# Designing a helical minibinder against L-threonylcarbamoyladenylate synthase

The target was a bacterial L-threonylcarbamoyladenylate synthase, an enzyme that makes a precursor for tRNA modification.

Target sequence: MGVRNDEGSSGFEMTKNAKKNMPNTHSTSEAVQILRNGGTVVYPTETAYGLGADATNANAVKKVFAIKGRAPDMAVPIIVRDLAHAQEIAHFSKKALALAREFWPGPLTLVLPEKKQAGLAKWATQKGYVALRVSSHHVSKELASGLGRPIVSTSANRSGCGSCFDIECVRKQFAGSEYQPDYIIDAGKLPDTKLSTIIRVVEESVEVLRQGEIKLSKHFV

Its site included a helical stretch bearing Asn59, Lys62, Lys63, Phe65 and Ala66, and the following loop from Gly69 to Asp73. Lys122, Trp123, Lys127, Glu178 and Tyr179 lay nearby. The 67-residue binder met this surface with two helices, preceded by an acidic tail.

Starting binder: QDDDDDDDEGLRKLAIHMAKIIAREIIEMAEELANGDFEDEEEREEMIERIIDRIEFFEEDLQEELQ

Structure prediction before any mutation:
């Protein structure tokens, strides 16, 4: 019967307390199941709280936009597990690979040509482009790994409002919405940072679409 | 089967909800275009292109609902 004690006296109590104090261990498992079932989840990232759904599920992605109160007008940011996963979804030029290797995991979103076999929902892409990031936040990494599919990662706020760095803000933002997130992972107050930098990369050409936390050096531009 | 019927009702309500949002956004952009507060003709043409793109998106979404 598997050793329930986690070895040693101090180790046992520390492991028990660590499990008790580890945020969202069970919440991450439940959130993954909600994502698999086409639900929506609020979760922490290294930037603001994100509102997510399985990016391959058209109705789940529509629910994200219903919650935000706006239709898509550009490729919605999507979190993937790692660079290899991103390469299954989008075409990476030499420039795009260099940027990903330099800044991922981290708050850089690359807008890249979508691969036809990526299987993304229509509302998750825009005119053949997909916006990808490998997040450095452990919760969003666990969600991406657990789901095994790309996850929408738009900011968890009503459209036209400011980003949220705690769940009180998220709840206030969505209080009047007819559509609500199905699950919320509360990781407390996040550091107050800028959002991700968003750049479009086609071949060796780079266009900054949003200047966020990361500032690109001249040799990338 | 019965679960499928409940899901279909919810999905139809979601589609209608989003159709209303898209239509409102097209109207808002058209009103902005009519008010004419643009720095130059290029900015005005970009707004027109954005409206056209939104209308095409809406049309494509409705075509999928017909399928």
């Amino acid at each position: 019967m598997g050793v329930r004690n986690d070895e040693g006296s101090s180790g046992f109590e520390m492991t028990k307390n660590a499990k008790k104090n580890m945020p969202n261990t069970h919440s991450t498992s439940e959130a993954v199941q909600i994502l698999r079932n086409g639900g929506t989840v609020v979760y922490p990232t290294e930037t603001a709280y994100g509102l997510g759904a399985d990016a391959t599920n058209a109705n789940a992605v529509k629910k994200v936009f219903a919650i935000k109160g706006r239709a898509p007008d550009m490729a919605v940011p999507i979190i993937v597990r790692d660079l290899a996963h991103a390469q299954e979804i989008a075409h990476f030029s030499k420039k795009a690979l260099a940027l990903a290797r330099e800044f991922w995991p981290g708050p850089l979103t690359l807008v890249l040509p979508e691969k036809k076999q990526a299987g993304l929902a229509k509302w998750a892409t825009q005119k053949g482009y997909v916006a990808l990031r490998v997040s450095s936040h452990h919760v969003s990494k666990e969600l991406a790994s657990g789901l095994g599919r790309p996850i929408v990662s738009t900011s968890a706020n009503r459209s036209g409002c400011g980003s949220c760095f705690d769940i009180e803000c998220v709840r206030k933002q969505f209080a009047g919405s007819e559509y609500q997130p199905d699950y919320i992972i509360d990781a407390g107050k996040l550091p107050d940072t800028k959002l991700s930098t968003i750049i479009r990369v086609v071949e060796e050409s780079v266009e900054v679409l949003r200047q966020g936390e990361i500032k690109l050096s001249k040799h990338f531009v | 089967q019965d679960d499928d019927d409940d899901d279909d009702e919810g999905l139809r309500k979601l589609a209608i909800h989003m159709a209303k949002i898209i239509a409102r956004e097209i109207i808002e952009m058209a009103e902005e275009l009519a008010n004419g507060d643009f720095e130059d003709e290029e900015e005005r043409e970009e707004m027109i292109e954005r409206i056209i793109d939104r209308i095409e998106f809406f049309e494509e979404d409705l075509q999928e609902e017909l399928q």

All structures and outcomes here came from computer prediction, and none was measured experimentally. Each step made replacements in the parent sequence, meaning the best design so far, and was compared with it. Replaced residues always belong to the binder, and their contact partners to the target.

## The two helices

Step 1 was Gly10Ala + His17Ile + Glu60Asp. Gly10 had no steady partner, His17 lay against Ala66, Glu178 and Tyr179 and hydrogen-bonded to Glu178, and Glu60 formed a salt bridge with Lys122. The variant was a far poorer predicted binder and could not be placed reliably on the target. Isoleucine cannot supply histidine's side-chain hydrogen bond, which may have mattered, but the three replacements could not be separated.

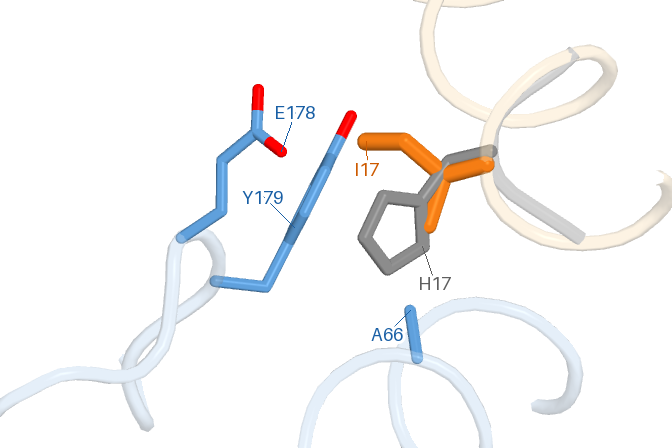
His17Ile beside target Ala66, Glu178 and Tyr179, with the old side chain gray, the new one orange and target residues blue. Only one of the repeated predictions is pictured each time, with dashes for its possible hydrogen bonds; the discussion ignores those that don't recur across predictions.

Step 2, His17Phe + Ile21Pro + Glu60Trp, revisited the partners of Glu178 and Lys122 and also changed Ile21, which rested on Gly69 and Arg70. It scored far below the parent sequence, again without a trustworthy pose. Proline lacks the backbone NH that a helix needs, so it may have distorted helix 1, while the other replacements removed polar partners for the target.

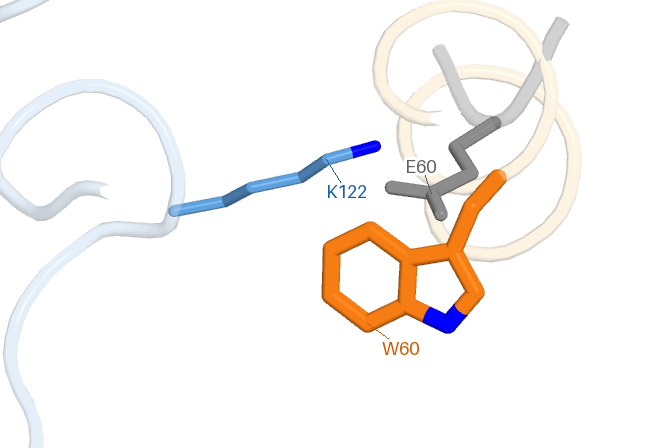
Glu60Trp near target Lys122, with the variant laid onto the earlier design's pose.

## The tail and the surface around target Lys62

In step 3, Asp4Tyr + Glu65Tyr changed a tail residue with no steady contact and a helix 2 residue paired with Lys62. The modelled interface improved, and this became the parent sequence. Tyr4 settled against Ile34, Asn37, Gly38, Gly39 and Asp182, and its backbone hydrogen-bonded to Lys63 and to the backbone of Asn37. Tyr65 found no lasting partner, while binder Arg50 gained a salt bridge with target Asp73. An aromatic ring anchoring the tail seemed the likeliest explanation, although neither replacement was tried alone.

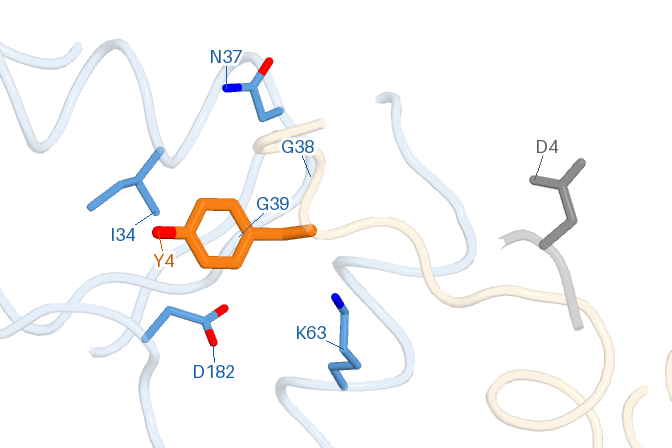
Asp4Tyr among target Ile34, Asn37, Gly38, Gly39, Lys63 and Asp182, with the old binder laid onto the new pose.

Step 4 tried Lys13Arg + Met18Leu + Phe57Met. Lys13 only grazed Tyr179, Met18 sat against Lys62, Phe65, Ala66 and Trp123, and Phe57 covered Pro72 and Trp123. The variant underperformed in silico. Arg13 and Met57 kept their predecessors' partners, but Leu18 did not reach Phe65, and binder Leu14 lost touch with target Lys62. Looser packing in this combination may have been responsible.

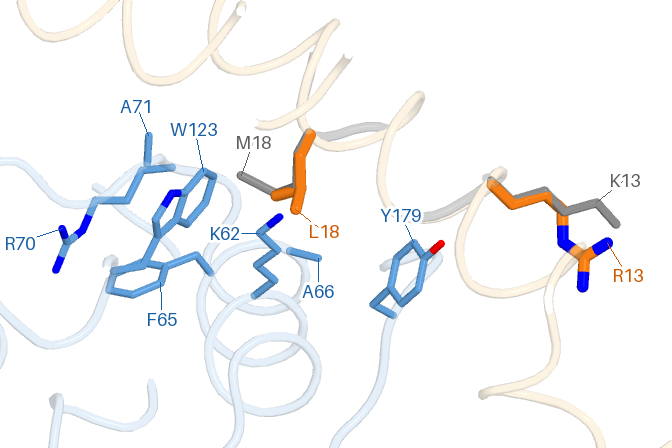
Met18Leu and Lys13Arg with target Lys62, Phe65, Ala66, Arg70, Ala71, Trp123 and Tyr179.

Step 5 paired Gln1Ser + Lys13Arg, at a free tail position and at the lysine beside Tyr179. Predicted binding was essentially unchanged. Ser1 stayed free and Arg13 remained a marginal contact, suggesting that the loss in step 4 had come from positions 18 and 57.

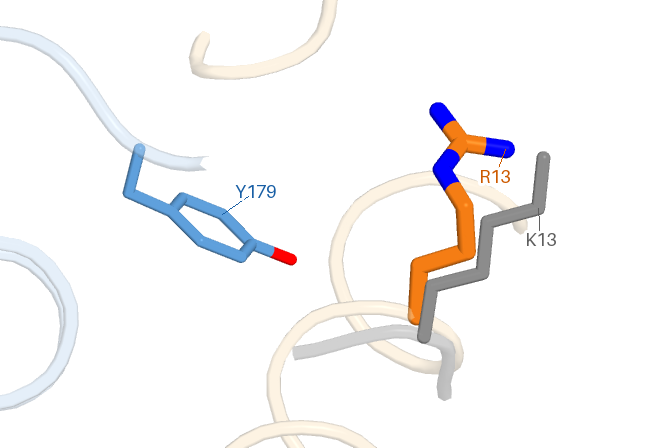
Lys13Arg beside target Tyr179.

## Helix 1 and the patch around target Trp123

Step 6 introduced Leu11Ile + Ile21Glu, where Leu11 had leaned on Asn59 and Ile21 on Gly69 and Arg70. The design was predicted to bind far more weakly, and no dependable pose emerged. A charge at position 21 may have been costly against the target's loop, and branching close to the backbone may have fitted poorly at position 11.

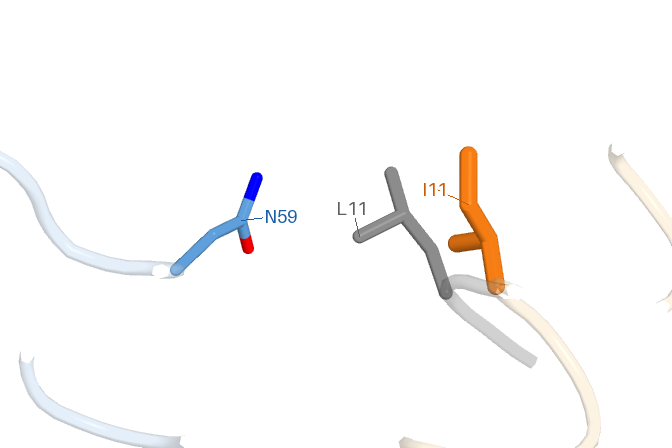
Leu11Ile near target Asn59, with the variant laid onto the earlier design's pose.

Step 7 was Ile21Phe + Glu60Asn + Asp61Asn. Besides Ile21, it changed the acids paired with Lys122 and Lys62 respectively; Asp61 also touched Trp123. The modelled interface deteriorated sharply. Phe21 still met Gly69 and Arg70, and Asn61 still met Trp123, but both salt bridges vanished. Binder Glu25 and Arg50 also lost their links to target Ala71 and Asp73. The larger ring may have displaced the binder from the loop, compounding the loss of charge pairing.

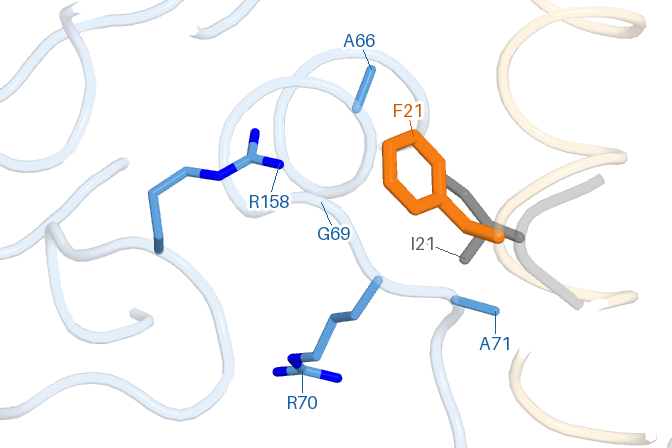
Ile21Phe with target Ala66, Gly69, Arg70, Ala71 and Arg158.

Step 8 combined Met18Leu + Phe57Met + Asp61Leu. All three original residues touched Trp123, with Met18 also on the target's helix, Phe57 on Pro72 and Asp61 paired with Lys62. This was a better predicted binder and became the parent sequence. Leu18 now reached Phe65 as well as Lys62, Ala66 and Trp123, Met57 retained Pro72 and Trp123, and Leu61 lay against Trp123 without the salt bridge.

The comparison with step 4 pointed to Asp61Leu, since the other two replacements had fared worse without it. Leucine probably suited the tryptophan's nonpolar surface better than a carboxylate did, though it may have needed its new neighbours.

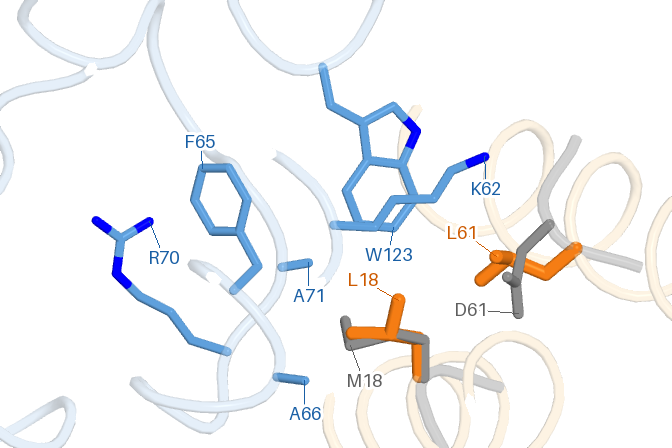
Met18Leu and Asp61Leu with target Lys62, Phe65, Ala66, Arg70, Ala71 and Trp123.

Step 9 tested Tyr4Phe + Lys13Ile + Arg54Lys. Tyr4 lay on Ile34, Gly39 and Asp182, Lys13 brushed Tyr179, and Arg54 formed a salt bridge with Asp73. The variant scored below the parent sequence. Phe4 kept the tail's contacts and added Asn37, Ile13 stayed marginal, and Lys54 only skimmed Ala71, Pro72 and Asp73. The lost salt bridge was the visible change, but that did not establish it as the cause.

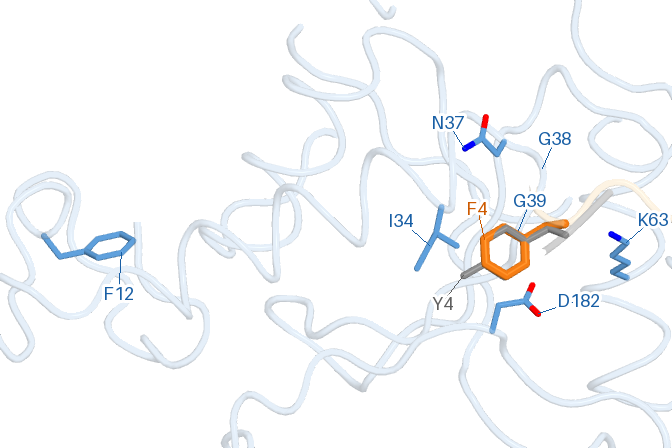
Tyr4Phe with target Phe12, Ile34, Asn37, Gly38, Gly39, Lys63 and Asp182.

In step 10, Leu18Glu + Arg50Lys altered the leucine nestled among Lys62, Phe65, Ala66 and Trp123, and an arginine paired with Asp73. The variant underperformed badly in silico, leaving its position on the target uncertain. Burying a carboxylate against two aromatic residues would be expensive, making Glu18 a stronger suspect than the charge-preserving Lys50.

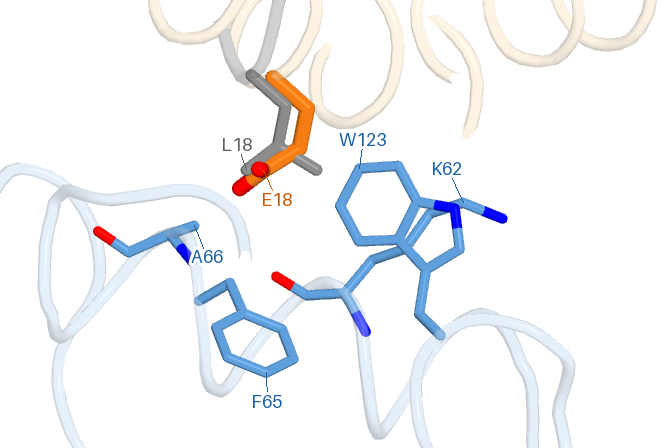
Leu18Glu with target Lys62, Phe65, Ala66 and Trp123.

## The polar rim and the target's Gly69–Asp73 loop

Step 11 was Asp2Asn + Asp6Leu + Glu60Asp. Asp2 was free, Asp6 barely reached Lys63, and Glu60 paired with Lys122. The design scored about level with the parent sequence, which was retained. Asn2 and Leu6 made only glancing contacts, and Asp60 preserved the salt bridge. Either acid apparently served here, which shifted suspicion in step 1 toward positions 10 and 17.

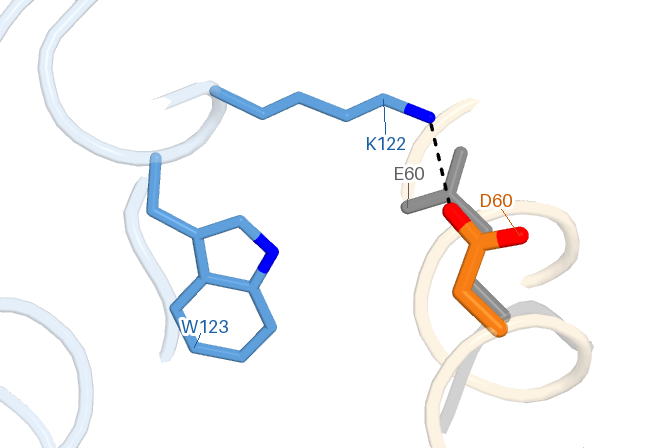
Glu60Asp beside target Lys122 and Trp123.

Step 12, Lys20Arg + Arg54His, changed a lysine with no steady partner and an arginine bridging to Asp73. The modelled interface neither improved nor deteriorated appreciably. Arg20 stayed free, while His54 rested on Ala71 instead. The salt bridge from position 54 therefore looked dispensable, although new hydrogen bonds elsewhere, including binder Arg24 to the backbone of target Gly69, may have compensated.

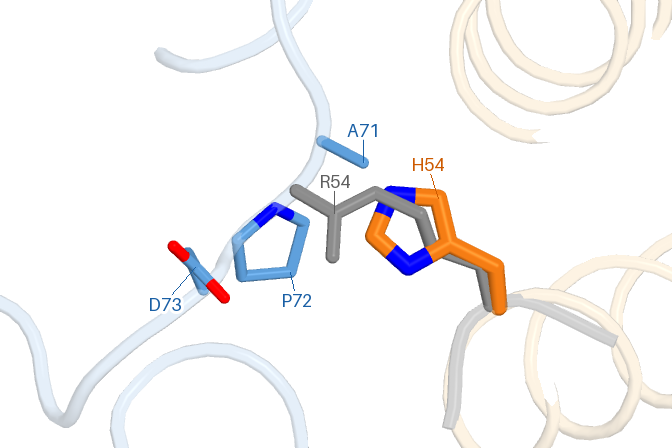
Arg54His beside target Ala71, Pro72 and Asp73.

Step 13 made Lys13Phe + Glu25Val. Lys13 was at the fringe of Tyr179, and Glu25 hydrogen-bonded to the backbone of Ala71. The result was a poorer predicted binder. Phe13 lay against Glu178 and Tyr179, but binder His17 lost its hydrogen bond to target Glu178. Val25 touched Ala71 without bonding to it. The added packing apparently did not repay the lost polar interactions.

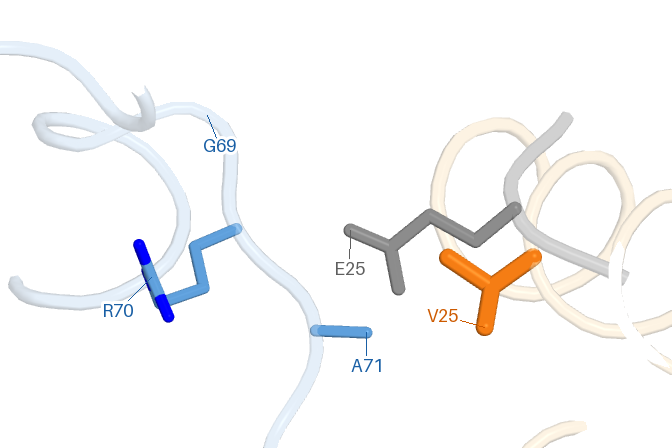
Glu25Val beside target Gly69, Arg70 and Ala71.

With Glu25Asn + Arg50Val, step 14 changed the same backbone partner of Ala71 and an arginine paired with Asp73. This variant was predicted to bind more weakly. Asn25 touched Ala71 but made no hydrogen bond, perhaps being too short, and Val50 had no steady contact. Salt bridges from binder Asp53 to target Lys127 and from binder Arg54 to target Asp73 also disappeared, suggesting a wider loosening of the rim.

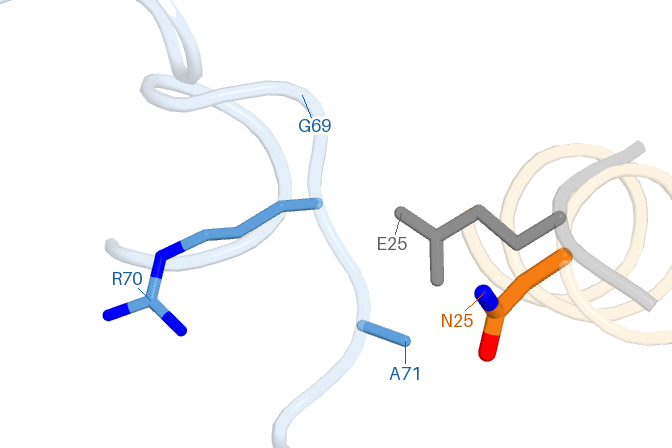
Glu25Asn beside target Gly69, Arg70 and Ala71.

## Both ends of helix 1 and their neighbours

Step 15 brought Asp3Lys + Leu11Gln + Asp40Ser. Of the original residues, only Leu11 had a steady partner, Asn59. The variant performed much like the parent sequence in silico. Lys3 and Ser40 stayed free, and Gln11 only brushed Asn59, which gained a hydrogen bond from binder Asp6. Close packing at position 11 thus seemed optional, making Ile21Glu the likelier problem in step 6.

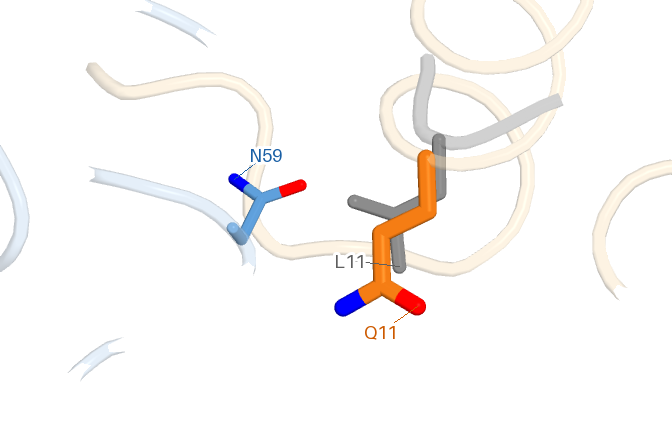
Leu11Gln beside target Asn59.

Step 16 joined Tyr4Phe + Glu25Tyr, changing the tail's ring on Ile34, Gly39 and Asp182 and the glutamate bonded to Ala71. The modelled interface deteriorated. Phe4 again kept its contacts, while Tyr25 lay on Arg70 and Ala71 without the hydrogen bond. Every replacement of Glu25 had lost that bond and scored lower, though always alongside another change. Both Phe4 variants had also scored lower, so the tyrosine hydroxyl may have mattered in a way the contacts did not show.

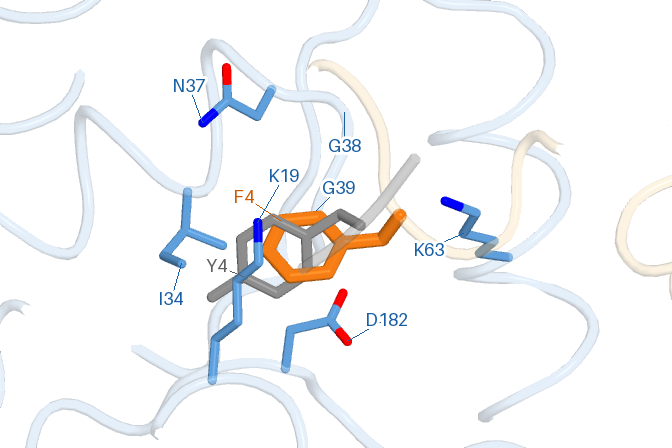
Tyr4Phe with target Lys19, Ile34, Asn37, Gly38, Gly39, Lys63 and Asp182.

In step 17, Asp3Asn + Arg54His replaced a free tail residue and the arginine paired with Asp73. Predicted binding hardly moved. Asn3 grazed Asn37, the adjoining tail backbone gained hydrogen bonds to that residue, and His54 again rested on Ala71. This reinforced the view that a lost salt bridge alone did not explain step 9.

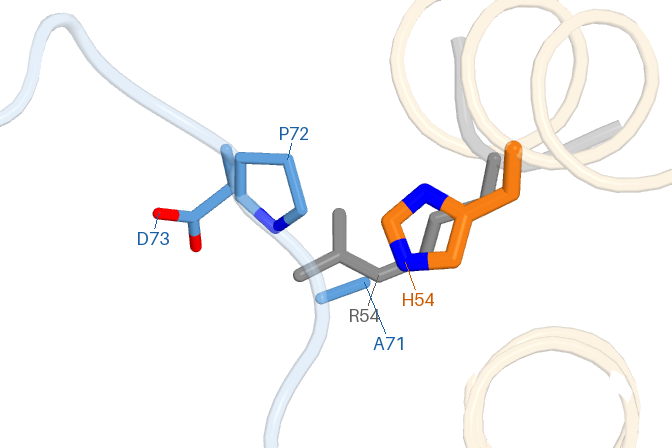
Arg54His with target Ala71, Pro72 and Asp73.

Step 18 was Leu11Tyr + Leu14Ser + Glu60Phe. Leu11 touched Asn59, Leu14 lay against Lys63 and Tyr179 with a backbone hydrogen bond to the latter, and Glu60 paired with Lys122. The design scored far below the parent sequence and adopted a different pose. Tyr11 now grazed Arg158, Ser14 barely met Glu178 and Tyr179, and Phe60 lay on Asn59, Lys62 and Lys63. Losing both a hydrophobic contact and a charge pair may have released the original arrangement.

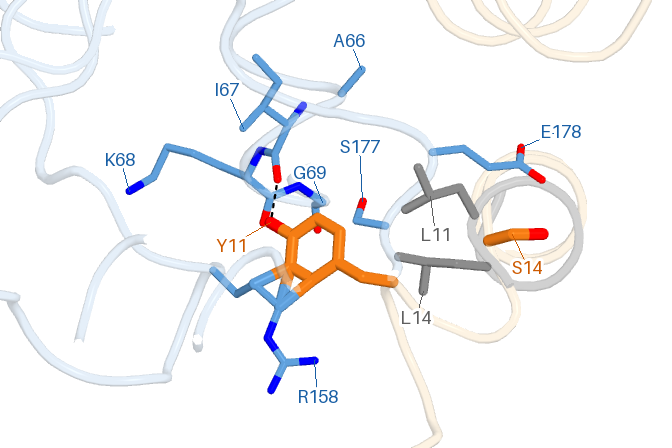
Leu14Ser and Leu11Tyr with target Ala66, Ile67, Lys68, Gly69, Arg158, Ser177 and Glu178, with the old binder laid onto the new pose.

## What the target wants from a binder

The best design came from step 8 and carried Asp4Tyr + Met18Leu + Phe57Met + Asp61Leu + Glu65Tyr. It was a far better predicted binder than the starting sequence, with a confidently modelled interface.

Final binder: QDDYDDDDEGLRKLAIHLAKIIAREIIEMAEELANGDFEDEEEREEMIERIIDRIEMFEELLQEYLQ

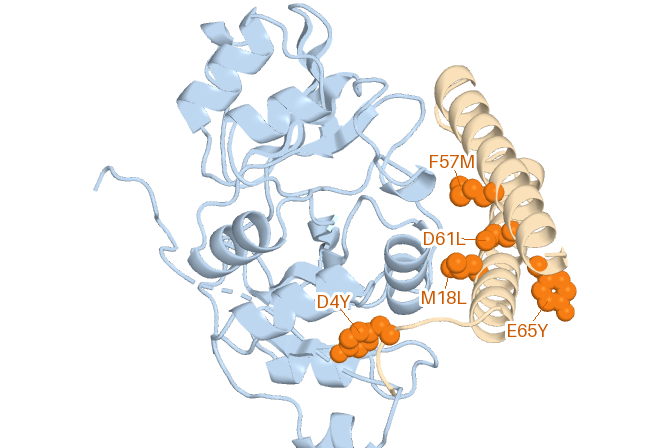
The final complex, with the target pale blue, the binder pale orange and side chains that differ from the start as orange spheres.

The predictions favored a nonpolar centre, with binder Leu18, Ile22, Met57 and Leu61 gathered around target Trp123. Beside it, they favored binder Leu14 against target Lys63 and Tyr179, and Ile21 against target Gly69 and Arg70. A tyrosine at binder position 4 extended the interface to the target's Ile34 patch.

Around the edge, they favored keeping polar partners: binder His17 for target Glu178, Glu25 for the backbone of target Ala71, Arg50 for target Asp73, and either acid at position 60 for target Lys122. Binder positions 1 to 3, 6, 20 and 40 tolerated the changes tried, as did position 11 with glutamine, 13 with arginine and 54 with histidine.

Because replacements came in groups, the warnings remained inferences. The predictions argued against an acid at binder position 18 or 21, proline or a bulky ring at 21, a small polar residue at 14, and trading the hydrogen bonds of His17 and Glu25 for packing alone.